The target is a cupin from Bacteroidota, a member of a protein family built around a small barrel of beta strands. The site lies mainly on the strands and connecting loops between target residues 55 and 87, where greasy and charged side chains sit close together.

Target sequence: MNIEDHLKFKEGKPAVLTVRKTDQLTLLAIGLMKDQVLKKHKTAVPATLIVVKGAILFGLGGEKIPLTAHDVFQIPVNEIHHVKGMDSKNIFILLKENNTN

The binder is an antibody Fv with a heavy chain (HC) and a light chain (LC), each numbered sequentially from its first residue.

Starting design: VH: QVQLQQPGAELVKPGASVKLSCKASGYNFLIYWIHWVKQRPGRGLEWIGRIFSDDGETKYNEKFKSKATLTVDKPSSTAYMQLSSLTSEDSAVYYCARLTYYPNKGDDYWGQGTTVTVSS VL: QAVVTQESALTTSPGETVTLTCRSSTGSDGLIRFANWVQEKPDHLFTGLIGGTSKRVPGVPARFSGSLIGNKAALTITGAQTEDEAIYFCALFYNFQNVFGGGTKLTVL

All structures and binding effects described here come from computer prediction, with no laboratory measurement behind them.

At the start, the target's Lys64 is surrounded by HC Trp33, Phe52, Asp55 and Glu57, and its Glu63 pairs with HC Arg50. HC Ile31 and Tyr32 rest on target Pro66, while the third HC loop (CDR-H3) reaches target Ile65 and Asp71. Below, binder residues carry HC or LC, and other named residues belong to the target. Each design is built on the baseline, the best design so far, and compared with it.

The first design, HC D54F + LC F96M, is much less likely to bind, by the model. HC Asp54 in CDR-H2 forms a salt bridge with Lys84, which phenylalanine cannot do, and LC Phe96 in CDR-L3 lies against Gly62 and Glu63. No reliable complex emerges for the new design, so either the lost charge or the lost ring could be responsible.

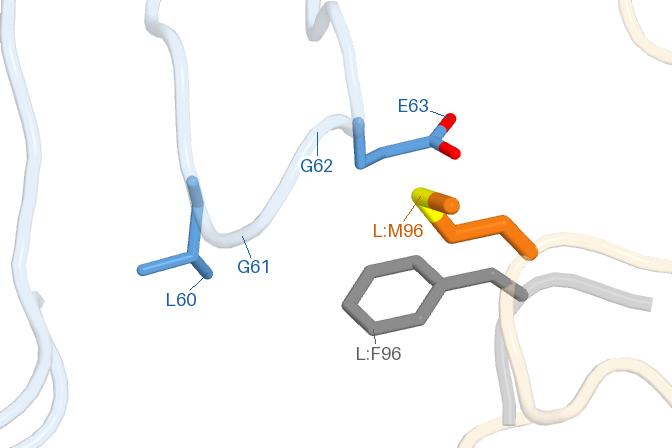
LC F96M near Leu60, Gly61, Gly62 and Glu63, with the old side chain in gray, the new one in orange and target residues in blue. Only one of the repeated predictions is pictured each time, with dashes for its possible hydrogen bonds; the description keeps to bonds found in a majority of the models.

HC Y32T + HC Y102G is expected to reduce affinity. HC Tyr32 in CDR-H1 covers Pro66, and HC Tyr102 in CDR-H3 lies against Glu63 and Ile65. Neither small replacement keeps a steady hold on the target, and HC Ile31 slips off Pro66 as well. Removing both rings probably leaves too little surface in contact.

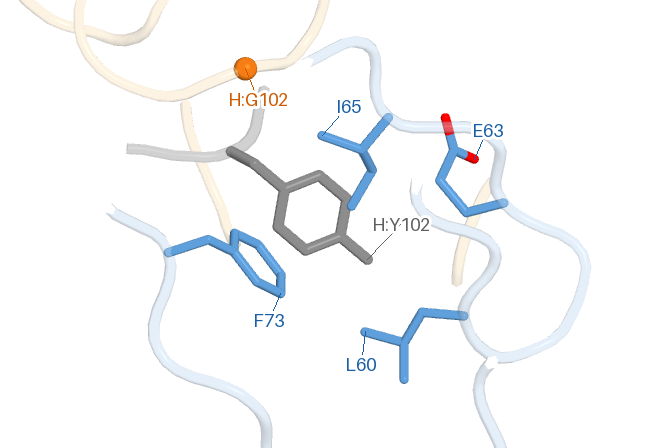
HC Y102G beside Leu60, Glu63, Ile65 and Phe73.

Charged residues at the same positions, HC Y32R + HC Y102D, are expected to reduce affinity sharply. The model cannot place this binder with confidence. Arginine may be a poor substitute for a ring against Pro66, and aspartate brings negative charge to a position that touches the acidic Glu63, though the two effects cannot be separated.

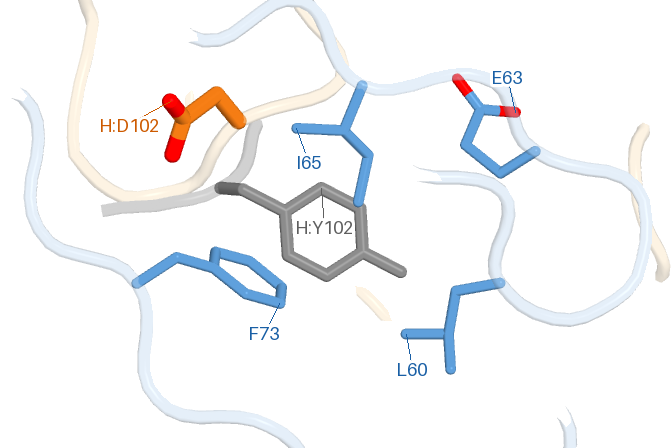
HC Y102D with Leu60, Glu63, Ile65 and Phe73.

HC N104Q leaves predicted affinity essentially unchanged. HC Asn104 in CDR-H3 only grazes Asp71, Val72 and Phe73, whereas the longer glutamine settles against Leu67 and Phe73. The added packing brings no evident benefit, and the starting design remains the baseline.

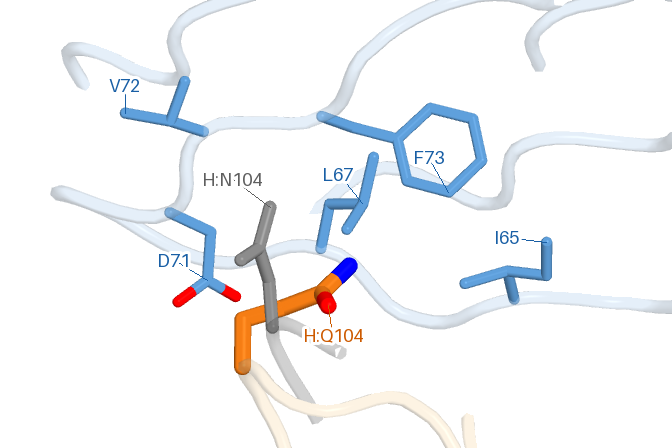
HC N104Q near Leu67, Asp71, Val72 and Phe73.

With HC Y102H, the model rates the antibody more likely to bind. Where tyrosine packs against Glu63 and Ile65, the smaller histidine ring hydrogen-bonds to the backbone of Pro66. The binder shifts, bringing HC Tyr101 onto Ile65 and HC Pro103 onto Leu67 and Phe73. The better seating of CDR-H3 apparently outweighs the loss of both the HC Trp33 hydrogen bond to the Lys64 backbone and the HC Lys105 salt bridge to Asp71. This design becomes the baseline.

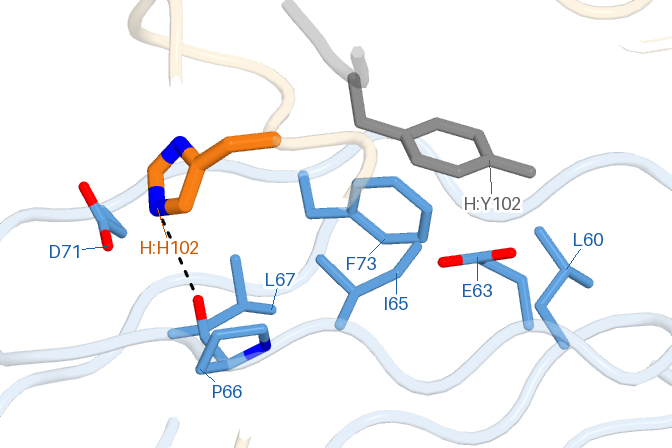
HC Y102H among Glu63, Ile65, Pro66, Leu67, Asp71 and Phe73.

HC F52N + HC Y101L makes binding far less likely, by the model. HC Phe52 in CDR-H2 packs against Leu57 and Lys64, and HC Tyr101 covers Ile65. Without a trustworthy new structure the cause is uncertain, but a short, polar asparagine seems ill suited to Leu57, and leucine may not cover Ile65 as the ring does.

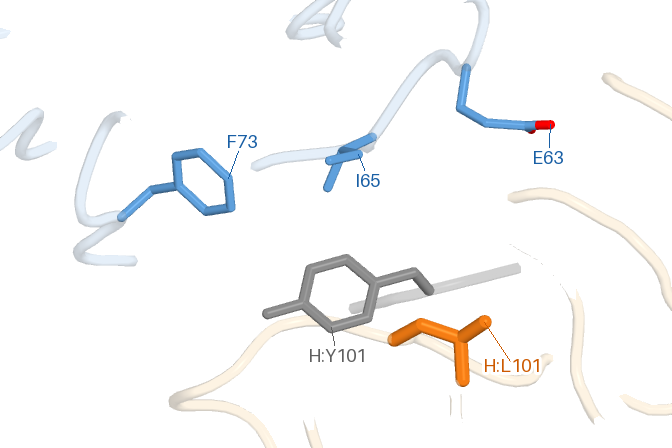
HC Y101L next to Glu63, Ile65 and Phe73.

For HC F52P + HC N104F, the expected result is a large drop in affinity, and the model finds no convincing way to dock the binder. Proline lacks the reach of HC Phe52 toward Leu57 and Lys64, and it constrains the backbone. Phenylalanine cannot make the hydrogen bond that HC Asn104 now offers Asp71. Either change could account for the drop.

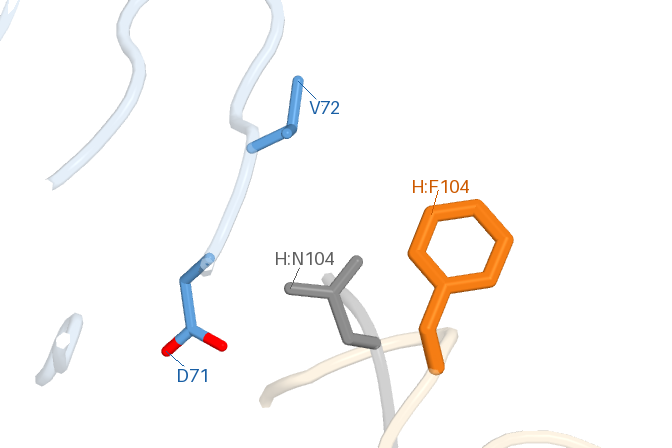
HC N104F beside Asp71 and Val72.

The CDR-H1 pair HC I31L + HC W33Y is expected to enhance affinity greatly. HC Ile31 touches Pro66, whereas leucine, which branches farther from the backbone, nestles against Ala55, Leu57 and Met86. HC Tyr33 keeps the packing that tryptophan has on Lys64 and restores the hydrogen bond to its backbone. A better fit to the hydrophobic patch and the recovered bond may both contribute, and both substitutions enter the baseline.

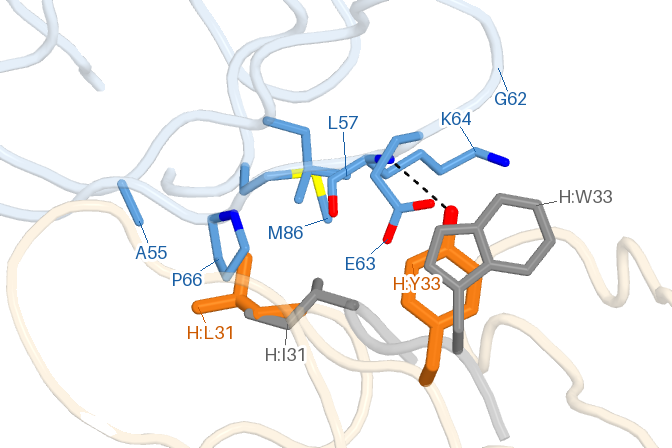
HC I31L + HC W33Y with Ala55, Leu57, Lys64, Pro66 and Met86.

HC F52W is much less likely to bind, according to the model. Tryptophan touches Leu57 and Lys64 just as phenylalanine does, but HC Leu31 loses Leu57 and HC Asp54 loses Met86. The larger ring seems to crowd its neighbors off the hydrophobic patch, and a new salt bridge from LC Arg33 to Glu79 does not compensate.

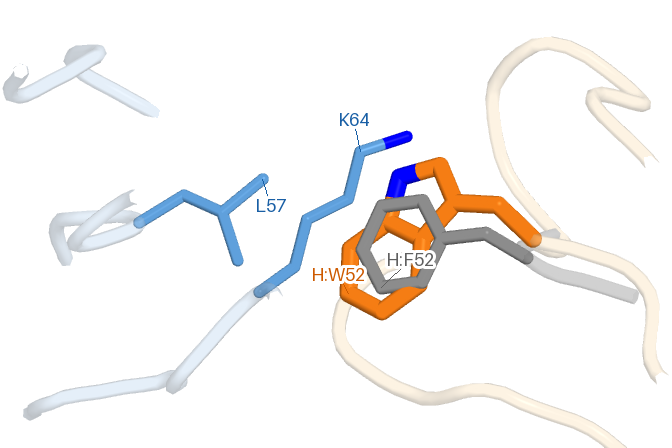
HC F52W against Leu57 and Lys64.

Tried on the current baseline, HC N104Q is expected to reduce affinity. HC Asn104 by now hydrogen-bonds to Asp71 and the backbone of Val72, while glutamine reaches farther, to Phe73 and Gln74, bonding to the latter's backbone. HC His102 gains packing on Ile65 and Phe73 but loses its own bond to Asp71, which HC Lys105 takes up. HC Thr100 and Tyr101 also leave Pro66 and Ile65. A substitution that is neutral when asparagine has little to do appears costly once it helps position the loop.

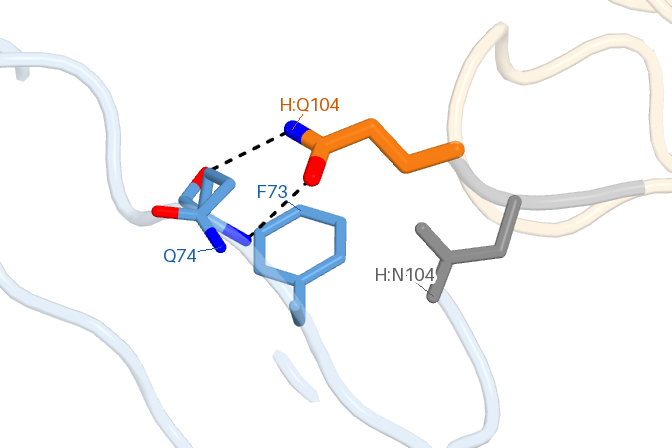
HC N104Q near Phe73 and Gln74, with the old binder superimposed on the new pose.

HC H102L + LC F96Y comes out far less likely to bind in the model. Leucine packs against Ile65, Leu67 and Phe73 but cannot make histidine's hydrogen bonds to Asp71 and the Pro66 backbone. LC Tyr96 extends the phenylalanine's contact with Gly61 to Leu60 and Glu63. The binder shifts, and although HC Lys105 reaches Asp71, HC Asp54, Thr100 and Pro103 lose packing. Extra hydrophobic contact may be a poor trade for histidine's bonds, but the LC change could share the blame.

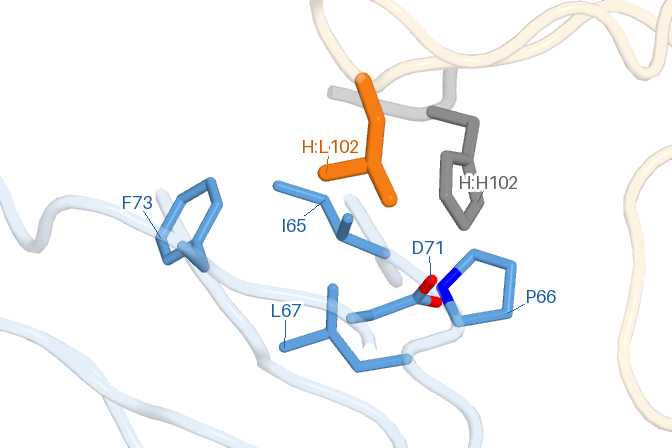
HC H102L with Ile65, Pro66, Leu67, Asp71 and Phe73.

HC F52M + LC S28A is expected to enhance affinity. Methionine keeps phenylalanine's contacts with Leu57 and Lys64, and HC Asp54 now packs on Leu57 too. A slim, flexible side chain plausibly leaves its neighbors more room. LC position 28 in CDR-L1 has no stable target contact as serine or alanine, though an indirect effect is possible. Both substitutions are carried into the baseline.

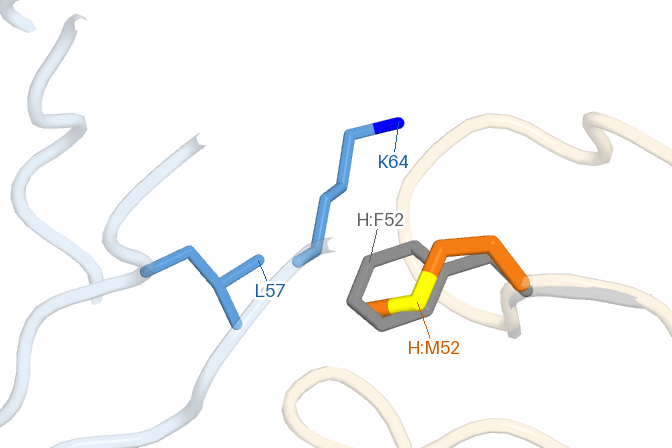
HC F52M beside Leu57 and Lys64.

By the model, HC Y33R + LC L31N is much less likely to bind. Arginine keeps tyrosine's bond to the Lys64 backbone but not its packing. It also forms a salt bridge with Glu63 while HC Arg50 loses its own, so the charge pair merely changes hands. In CDR-L1, asparagine gives up the contacts of LC Leu31 with Leu60 and Glu79, and elsewhere HC Met52 leaves Leu57. The lost packing probably outweighs the gains, which include an HC Asp54 salt bridge to Lys64.

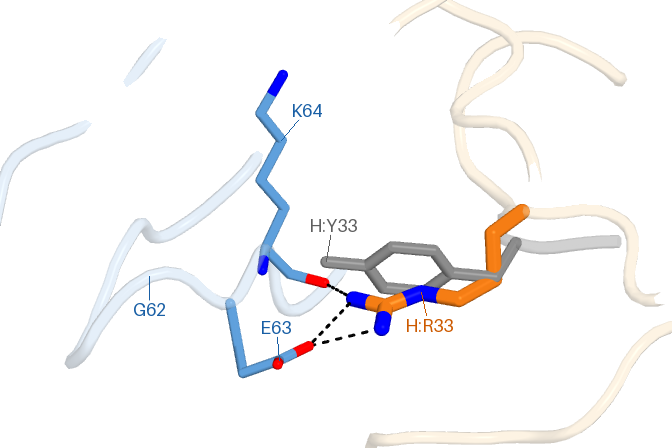
HC Y33R near Gly62, Glu63 and Lys64.

A steep fall in affinity is predicted for HC L31K + LC F93L, which yields no dependable structure. Lysine puts a charge where HC Leu31 meets Ala55, Leu57 and Met86, likely an unfavorable setting. The design also removes the CDR-L3 ring of LC Phe93 from Glu63, which may add to the loss.

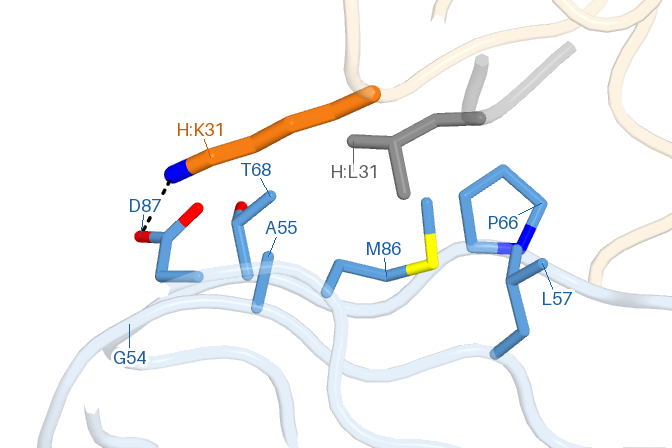
HC L31K by Ala55, Leu57, Pro66 and Met86.

HC L31I + HC D54L is expected to reduce affinity substantially. Isoleucine at HC 31 touches Pro66 and Met86, abandoning Ala55 and Leu57. Leucine at HC 54 removes a negative charge that sits close to Asp35 and still packs on Met86, but it loses Leu57 and trades the Lys84 salt bridge for simple packing. Any relief from repulsion seems too small to offset these changes.

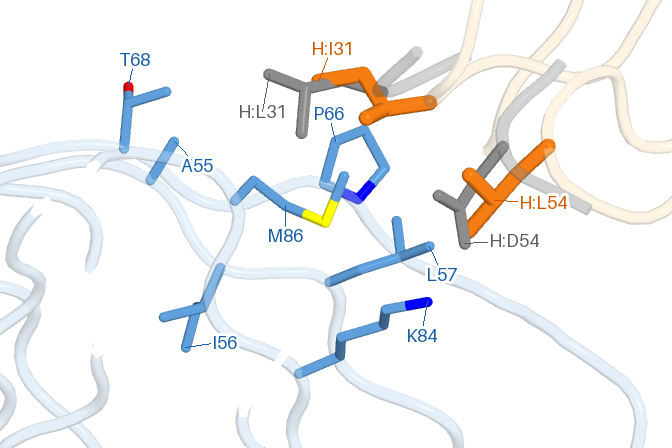
HC L31I + HC D54L with Ala55, Leu57, Pro66, Lys84 and Met86.

HC Y32K alone makes the antibody far less likely to bind, by the model. The tyrosine ring lies against Pro66, and with lysine no credible complex forms. Aromatic rings stack well on proline, which would also fit the earlier designs carrying threonine or arginine here.

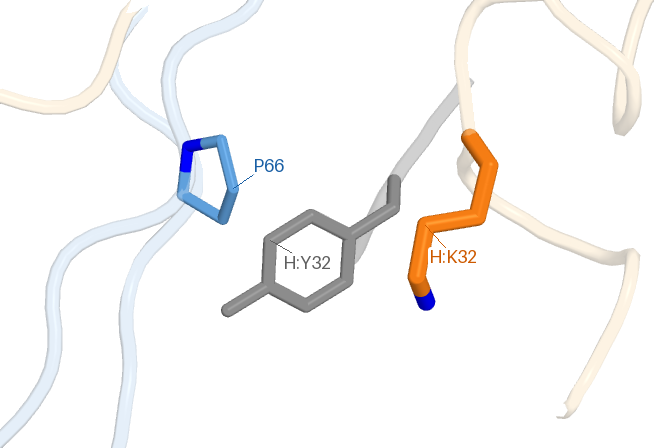
HC Y32K next to Pro66.

The best design overall carries HC I31L + HC W33Y + HC F52M + HC Y102H + LC S28A. It is predicted to be much more likely to bind than the starting antibody, with a confidently modelled interface.

Final design: VH: QVQLQQPGAELVKPGASVKLSCKASGYNFLLYYIHWVKQRPGRGLEWIGRIMSDDGETKYNEKFKSKATLTVDKPSSTAYMQLSSLTSEDSAVYYCARLTYHPNKGDDYWGQGTTVTVSS VL: QAVVTQESALTTSPGETVTLTCRSSTGADGLIRFANWVQEKPDHLFTGLIGGTSKRVPGVPARFSGSLIGNKAALTITGAQTEDEAIYFCALFYNFQNVFGGGTKLTVL

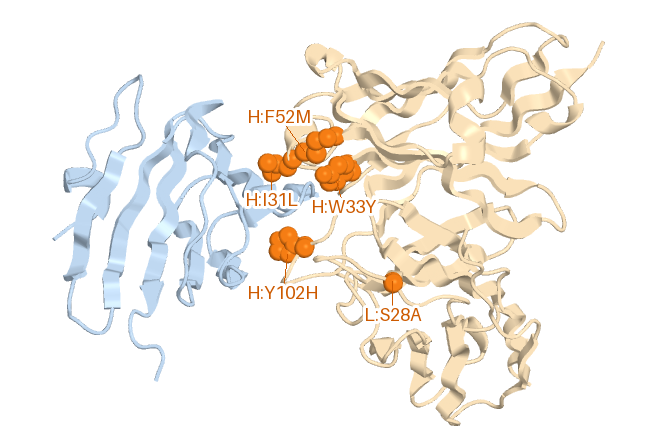
The final complex, with the target in pale blue, the binder in pale orange and side chains that differ from the start as orange spheres.

On the target's Ala55, Leu57 and Met86 patch, the predictions favor closely fitting hydrophobic side chains: leucine at HC 31 and methionine at HC 52, where tryptophan appears too bulky. They favor tyrosine at HC 32 over Pro66, and at HC 33 to pack on Lys64 and bond to its backbone. In CDR-H3 they favor compact hydrogen-bonding residues, HC His102 and Asn104, which engage Asp71 and the target backbone while HC Tyr101 and Pro103 cover Ile65, Leu67 and Phe73.

The favored design also keeps its charge pairs: HC Arg50 with Glu63, HC Asp54 with Lys84, and HC Asp55 and Glu57 with Lys64. LC Leu31, Phe93 and Phe96 pack along Leu60 to Glu63, although none is tested alone. The predictions argue against positive charges at HC 31 to 33, hydrophobic replacements for HC Asp54 or His102, and a longer side chain at HC 104 once the loop is seated, with the caution that several of these lessons rest on paired substitutions.